# One helical face of an HNH endonuclease, position by position

Target, HNH endonuclease from Candidatus Saccharibacteria (the sequence may be one domain of it): MMNFKHEDLPYRTLTATDKKCMIPGILECTPDGRLTFDQVVELHESAATAERSWRINEHKSNHHFDECCKEHNKYPNCNYQKAGYHEDKAEWYAYMAELRHKQHDAFMELLRN

Starting design, a 93-residue minibinder: SDEDIVAELKKIIRELLEIQKKLAEQLYAKGTKDSNDLADSVEKYIQRITGTLADIQKNVDNGDDLEDDIDQLEIIIKVLIAIIAYLIEQLNQ

Structures and binding outcomes alike are computed from models of the target and binder together; none of them is measured.

## Around the target's Phe37 and Val41

**After p.Glu18Ala/p.Tyr45Phe, how well does this binder bind?**

Glu18, on the binder's helix 1, has no steady contact with the target. Tyr45, on helix 2, lies against the target's Phe37 and Val41.

Result: Probably about as well as before, so the starting design stays the current lead. Phe45 keeps the same two neighbors, and Ala18 still touches nothing. The likely reason is that the aromatic ring does the work here, and the tyrosine's hydroxyl adds little.

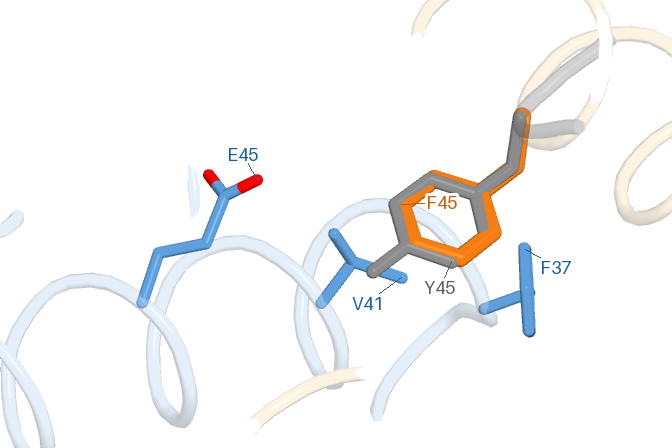
Close-up of p.Tyr45Phe, with the old side chain gray, the new one orange and the target's Phe37, Val41 and Glu45 blue. These views use one predicted model apiece and draw its polar contacts as dashes; the text counts only contacts that most of the models share.

**Would the p.Tyr45Gln/p.Val79Ala/p.Ile83Val variant bind the target weaker than the current lead, or stronger?**

Tyr45 sits on Phe37 and Val41. From helix 3, Val79 covers the target's His44 and Glu45, while Ile83 shares Phe37 and Val41 with Tyr45.

Result: Much weaker, most likely, and the lead is unchanged. The model cannot place the variant reliably, so its new contacts are unknown. All three changes trim or polarize a greasy surface, which probably costs contact area, though their shares cannot be separated.

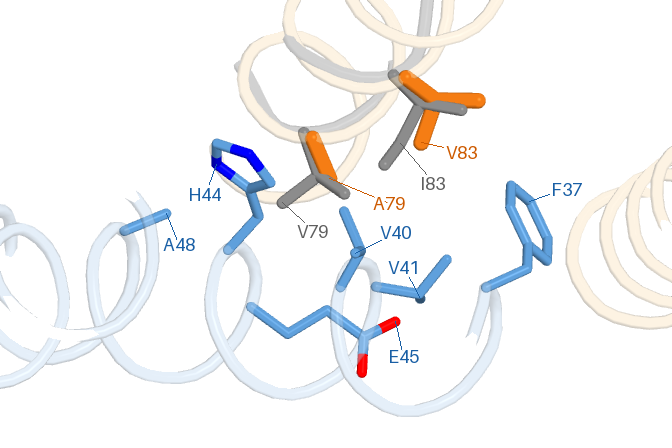
Close-up of p.Ile83Val and p.Val79Ala, laid onto the earlier design's pose, with the target's Phe37, Val40, Val41, His44, Glu45 and Ala48.

## Toward the target's Glu45, Ala48 and Arg52

**What does p.Arg48His/p.Ile75Val do to binding?**

Arg48, on helix 2, forms a salt bridge with the target's Glu45. Ile75, on helix 3, rests against the target's Arg52.

Result: It is predicted to weaken binding, and the lead stands. Neither new side chain has a dependable position in the model. Histidine is often uncharged, so it may be a poorer partner for Glu45; the smaller valine could also contribute.

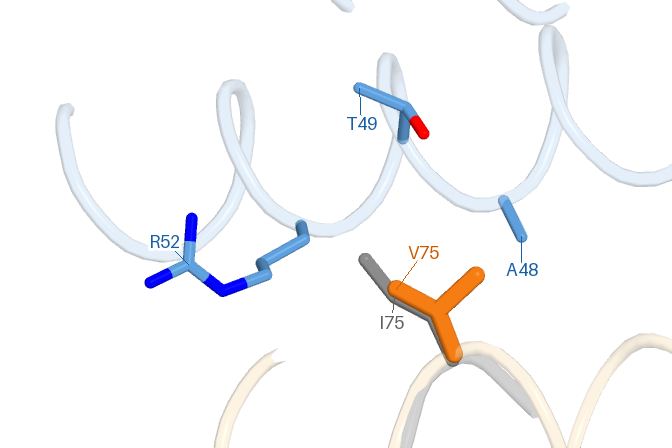
Close-up of p.Ile75Val, with the target's Ala48, Thr49 and Arg52.

**Does p.Tyr45Thr/p.Lys78Phe make this binder stickier to the target?**

Tyr45 contacts Phe37 and Val41. Lys78, on helix 3, only grazes the target's Ala48 and Glu51.

Result: No, far less sticky by prediction, and the lead is kept. The modelled interface is too uncertain to read new contacts from. Threonine has no aromatic ring to set against Phe37, and phenylalanine has no charge to offer Glu51; either loss could matter.

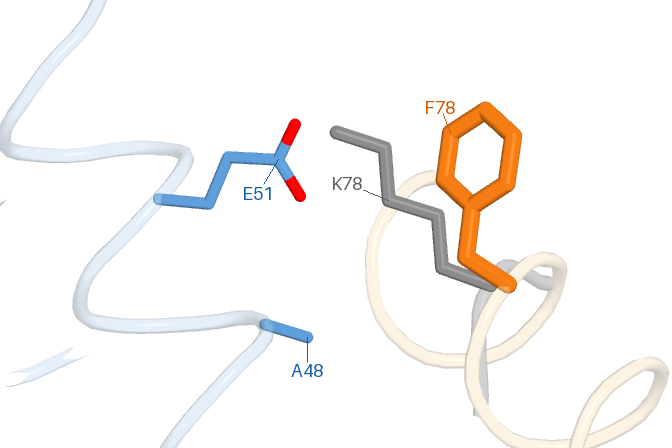
Close-up of p.Lys78Phe, laid onto the earlier design's pose, with the target's Ala48 and Glu51.

## The far end of helix 3, and the target's Arg52

**Would you expect p.Tyr86Phe/p.Leu87Arg/p.Gln90His to destabilise the binder–target complex?**

All three residues are on helix 3. Tyr86 lies on Phe37 and Val40 of the target, Leu87 makes slight contact with Phe37, and Gln90 makes slight contact with the target's Arg34.

Result: Yes, the complex is likely destabilised, and by a large margin; the lead does not move. No trustworthy placement emerges for the new residues. One plausible cause is Arg87, which brings a charge to a spot beside greasy Phe37, but the other two changes are not ruled out.

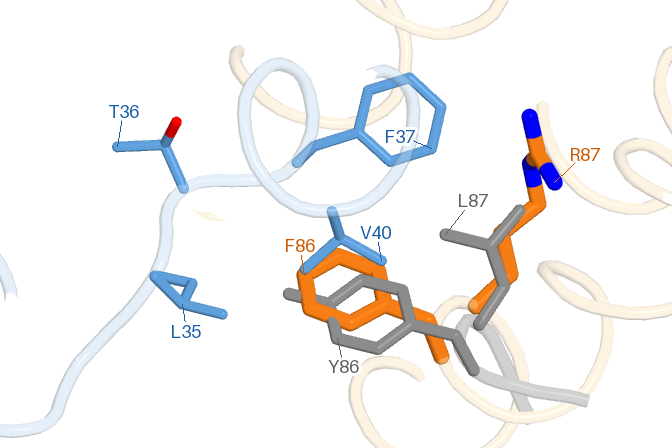
Close-up of p.Tyr86Phe and p.Leu87Arg, with the target's Leu35, Thr36, Phe37 and Val40.

**After p.Asp71Leu/p.Leu87Phe, how well does this binder bind?**

Asp71, near the start of helix 3's contact surface, forms a salt bridge with the target's Arg52. Leu87 touches Phe37 lightly.

Result: Probably much less well than before, so the lead holds. Where the new side chains go is unclear. Leucine cannot pair with Arg52's positive charge, which probably hurts, although Phe87 may share the blame.

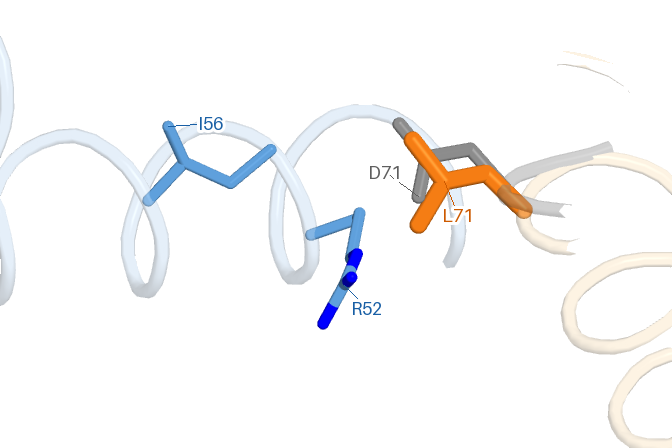
Close-up of p.Asp71Leu, with the target's Arg52 and Ile56.

**Would the p.Ile75Glu/p.Tyr86Arg variant bind the target weaker than the current lead, or stronger?**

Ile75 rests on Arg52, and Tyr86 covers Phe37 and Val40.

Result: Far weaker, most likely, and the lead remains. The variant's contacts cannot be read with confidence. Glu75 could in principle suit Arg52's charge, so the likelier weakness is Arg86, which puts a charged chain where an aromatic ring met Phe37. The step does not separate the two.

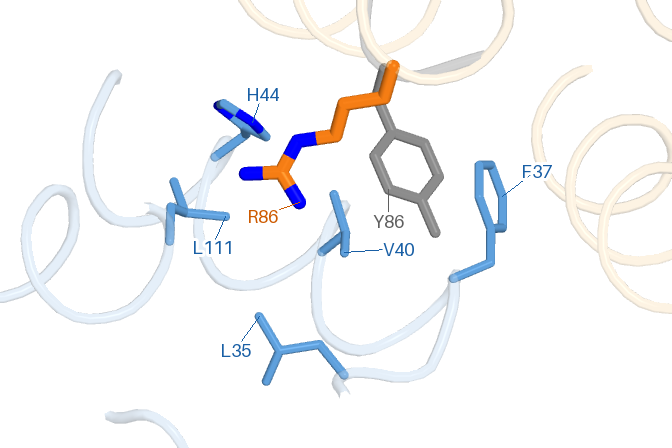
Close-up of p.Tyr86Arg, laid onto the earlier design's pose, with the target's Leu35, Phe37, Val40, His44 and Leu111.

**What does p.Lys10Met/p.Glu74Tyr do to binding?**

Lys10, on helix 1, has no steady target contact. Glu74, on helix 3, forms a salt bridge with Arg52, as its neighbor Asp71 does.

Result: It is predicted to strengthen binding, and this variant becomes the current lead. Tyr74 only brushes Arg52, Met10 touches nothing, and the binder's Lys78 now rests on Ala48. Perhaps one acid, Asp71, is enough for Arg52, leaving position 74 free for an aromatic ring. Met10's share is unknown.

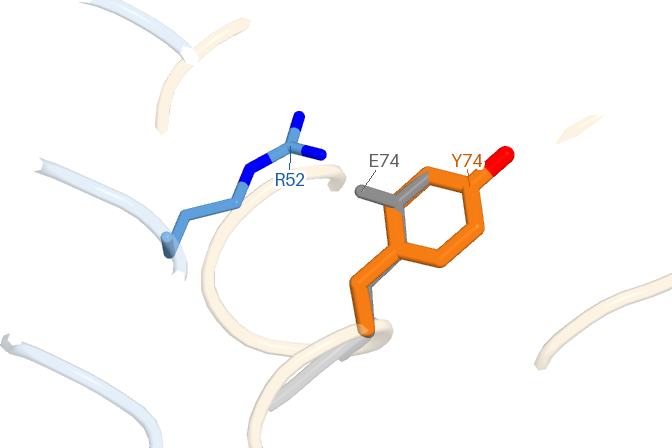
Close-up of p.Glu74Tyr, with the target's Arg52.

**Does p.Asp71Glu/p.Ile83Leu/p.Tyr86Val make this binder stickier to the target?**

Asp71 pairs with Arg52, Ile83 lies on Phe37 and Val41, and Tyr86 lies on Phe37 and Val40.

Result: No, much less sticky by prediction, and the lead from the previous step stays. The model gives no reliable contacts. Glu71 keeps the charge and Leu83 keeps the bulk, so the missing ring at 86 is a reasonable suspect, but not a proven one.

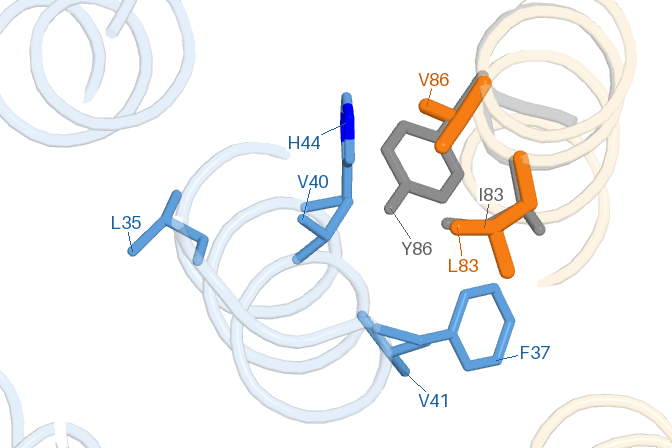
Close-up of p.Ile83Leu and p.Tyr86Val, with the target's Leu35, Phe37, Val40, Val41 and His44.

**Would you expect p.Ile75Gln/p.Tyr86Met/p.Leu87Ile to destabilise the binder–target complex?**

In the current lead, Ile75 sits against both Thr49 and Arg52 of the target. Tyr86 covers Phe37 and Val40, and Leu87 lightly meets Phe37.

Result: Yes, the complex is likely destabilised, again strongly, and the lead is unchanged. The new side chains have no settled positions. Methionine is greasy but not aromatic, and glutamine is polar where isoleucine was not; either could explain part of the loss.

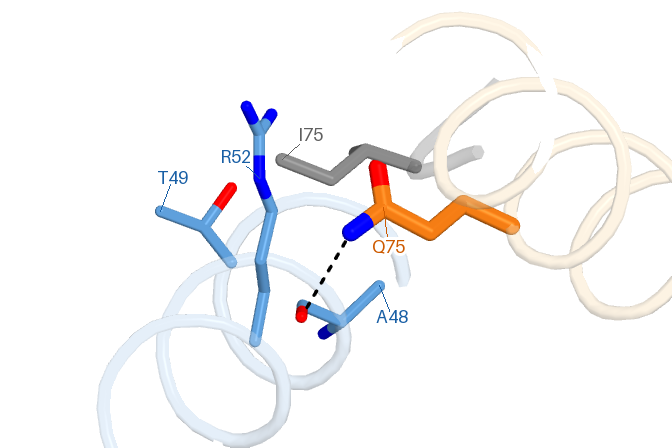
Close-up of p.Ile75Gln, with the target's Ala48, Thr49 and Arg52.

## Along the target's His44, Glu45 and Arg52

**After p.Arg48Lys/p.Ala82Leu, how well does this binder bind?**

Arg48 holds its salt bridge with Glu45. Ala82, on helix 3, fits against His44.

Result: Probably less well than before, so the lead stays. Yet Lys48 still pairs with Glu45, and Leu82 still meets His44. These contacts do not explain the drop. Leucine's extra bulk may fit less comfortably, but that is only a guess.

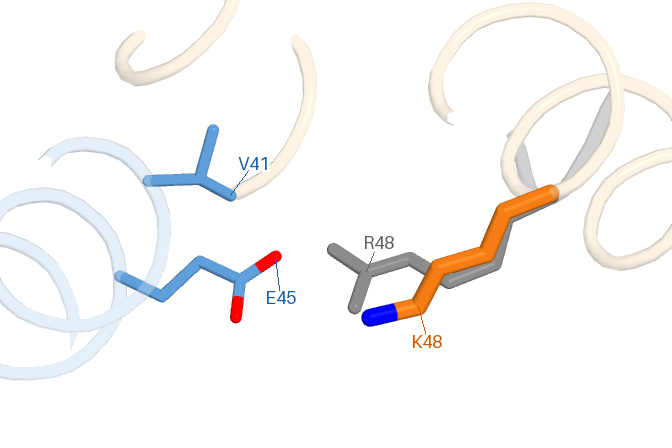
Close-up of p.Arg48Lys, with the target's Val41 and Glu45.

**Would the p.Leu38Ser/p.Tyr45Trp variant bind the target weaker than the current lead, or stronger?**

Both residues are on helix 2. Leu38 lies on Phe37, and Tyr45 lies on Phe37 and Val41.

Result: Far weaker, most likely, and the lead is kept. New contacts cannot be assigned. Serine is small and polar, so it probably gives up greasy contact with Phe37; the larger ring of Trp45 may also fit badly.

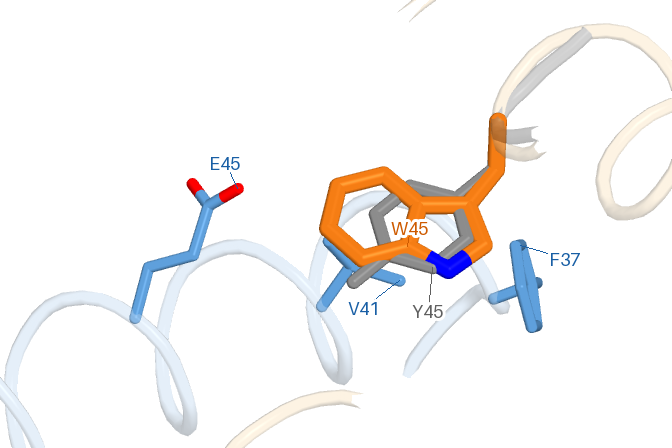
Close-up of p.Tyr45Trp, with the target's Phe37, Val41 and Glu45.

**What does p.Asp71Gln/p.Ile75Trp do to binding?**

Asp71 forms its salt bridge with Arg52, and Ile75 rests on Thr49 and Arg52.

Result: It is predicted to weaken binding, and the lead holds. Gln71 still lies against Arg52, while Trp75 reaches Glu45 and Ala48 and hydrogen-bonds to Thr49. Despite these contacts, glutamine carries no charge to answer Arg52, which probably counts against it.

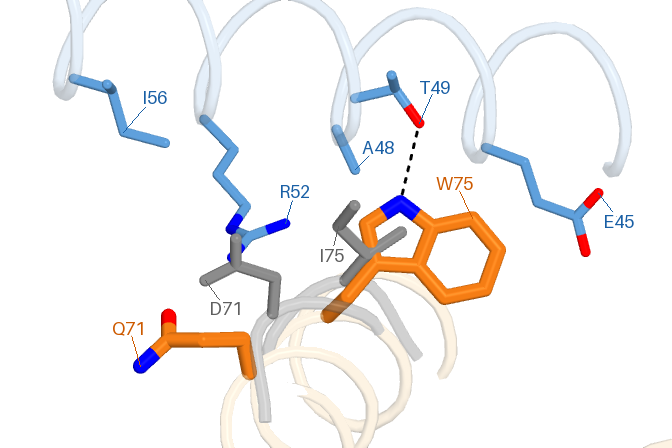
Close-up of p.Ile75Trp and p.Asp71Gln, with the target's Glu45, Ala48, Thr49, Arg52 and Ile56.

**Does p.Tyr74Gln/p.Ala82Val make this binder stickier to the target?**

Tyr74, gained earlier, brushes Arg52. Ala82 fits against His44.

Result: No, far less sticky by prediction, and the lead does not change. The pose is too doubtful to show what replaces the old contacts. The loss of the ring at 74 and the added bulk at 82 are both possible causes.

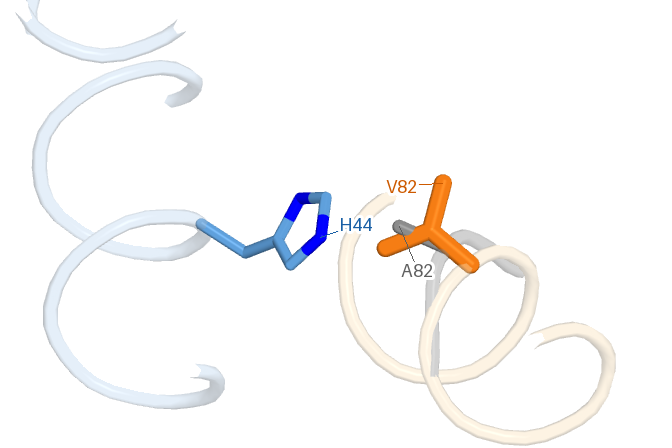
Close-up of p.Ala82Val, with the target's His44.

**Would you expect p.Tyr45Phe/p.Val79Pro/p.Ile83Val to destabilise the binder–target complex?**

Tyr45 and Ile83 both lie on Phe37 and Val41, and Val79 covers His44 and Glu45.

Result: Yes, the complex is likely destabilised, by a wide margin, and the lead remains. No contacts can be read reliably. Proline tends to disrupt helices, and position 79 lies within helix 3, so it is the leading suspect.

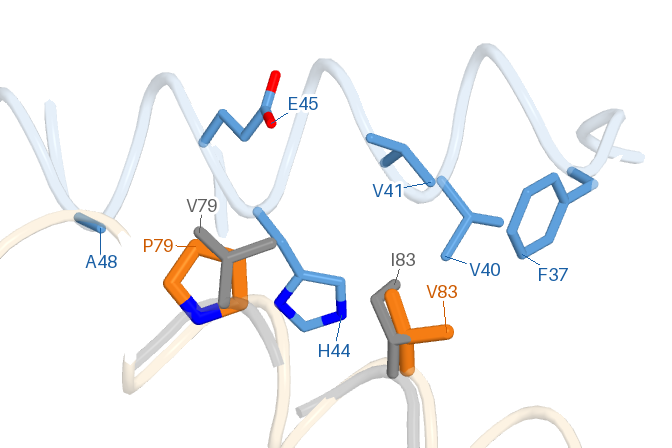
Close-up of p.Val79Pro and p.Ile83Val, with the target's Phe37, Val40, Val41, His44, Glu45 and Ala48.

## Off the contact surface, and back to the target's Phe37

**After p.Ile12Glu/p.Lys58Arg, how well does this binder bind?**

Ile12, on helix 1, and Lys58, on helix 2, have no steady contact with the target.

Result: Probably better than before, and this variant becomes the current lead. The new residues do not touch the target either, but Tyr74 now lies more firmly on Arg52. How such distant changes would cause this is not clear from the contacts.

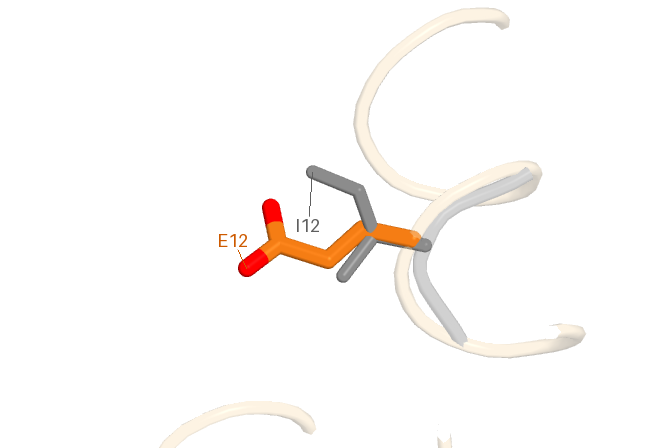
Close-up of p.Ile12Glu, with no target residue close enough to be drawn.

**Would the p.Tyr45Phe/p.Thr52Asp/p.Ile81Lys variant bind the target weaker than the current lead, or stronger?**

Tyr45 lies on Phe37 and Val41. Thr52, on helix 2, and Ile81, on helix 3, have no steady target contact.

Result: Stronger, most likely, and this variant takes over as the current lead. Phe45 keeps both neighbors, and Asp52 and Lys81 stay clear of the target. The contacts do not account for the gain. Phe45 came out level in an earlier pairing, which hints that the other changes matter, without proving it.

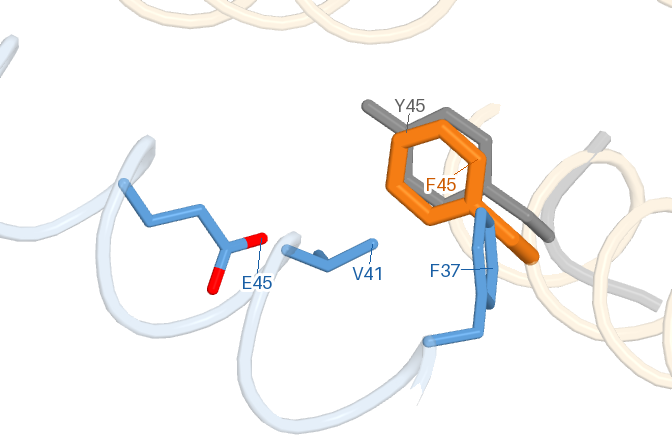
Close-up of p.Tyr45Phe, with the target's Phe37, Val41 and Glu45.

**What does p.Tyr86Phe/p.Leu87Glu do to binding?**

Tyr86 covers Phe37 and Val40, and Leu87 meets Phe37 only lightly.

Result: It is predicted to weaken binding, so the lead is retained. Phe86 and Glu87 keep their predecessors' contacts, but Ile75 loses its hold on Arg52. A charge at 87, beside greasy Phe37, may be unwelcome, though the missing hydroxyl at 86 could also matter.

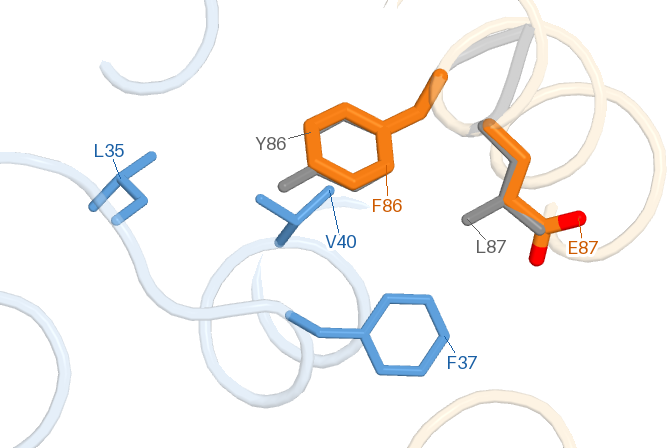
Close-up of p.Tyr86Phe and p.Leu87Glu, with the target's Leu35, Phe37 and Val40.

The best design overall is therefore the one carrying p.Lys10Met, p.Ile12Glu, p.Tyr45Phe, p.Thr52Asp, p.Lys58Arg, p.Glu74Tyr and p.Ile81Lys. It is predicted to bind far better than the starting design: SDEDIVAELMKEIRELLEIQKKLAEQLYAKGTKDSNDLADSVEKFIQRITGDLADIQRNVDNGDDLEDDIDQLYIIIKVLKAIIAYLIEQLNQ

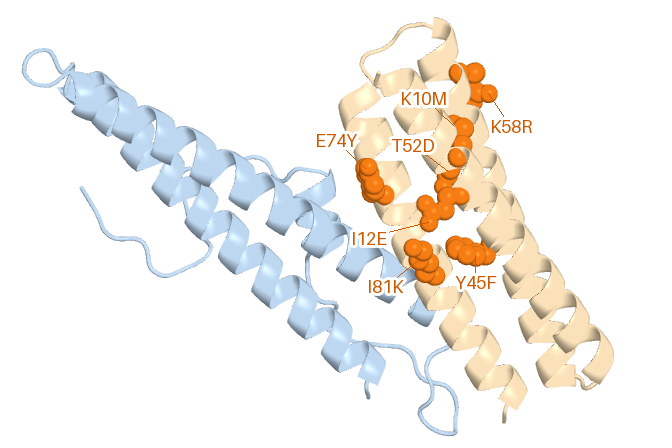
The whole final complex, with the target pale blue, the binder pale orange and the side chains that differ from the start shown as orange spheres.

## What this target wants from a binder

The predictions favor a greasy surface around the target's Phe37, Val40 and Val41. Leu38, Ser41, Val42, Phe45, Ile83 and Tyr86 supply it. At 45, Phe and Tyr both serve, while Gln, Thr and Trp appear only in losing combinations. Tyr is the safest choice at 86: every replacement came with a loss, always alongside other changes.

Charges matter at the edges. Arg48 faces Glu45, and neither His nor Lys improved on it in combination. Asp71 faces Arg52, where Leu, Gln and even Glu all came with losses. Tyr74 adds an aromatic surface beside Arg52, and Lys78 pairs with Glu51 in the final model.

Between these, the predictions favor keeping Ile75, Val79 and the small Ala82. What to avoid is a charge at 87, proline within helix 3, and polar or shrunken side chains facing Phe37. Most of these lessons come from joint changes, so they are leads to test singly. Changes away from the target can also accompany predicted gains, for reasons the contacts do not show.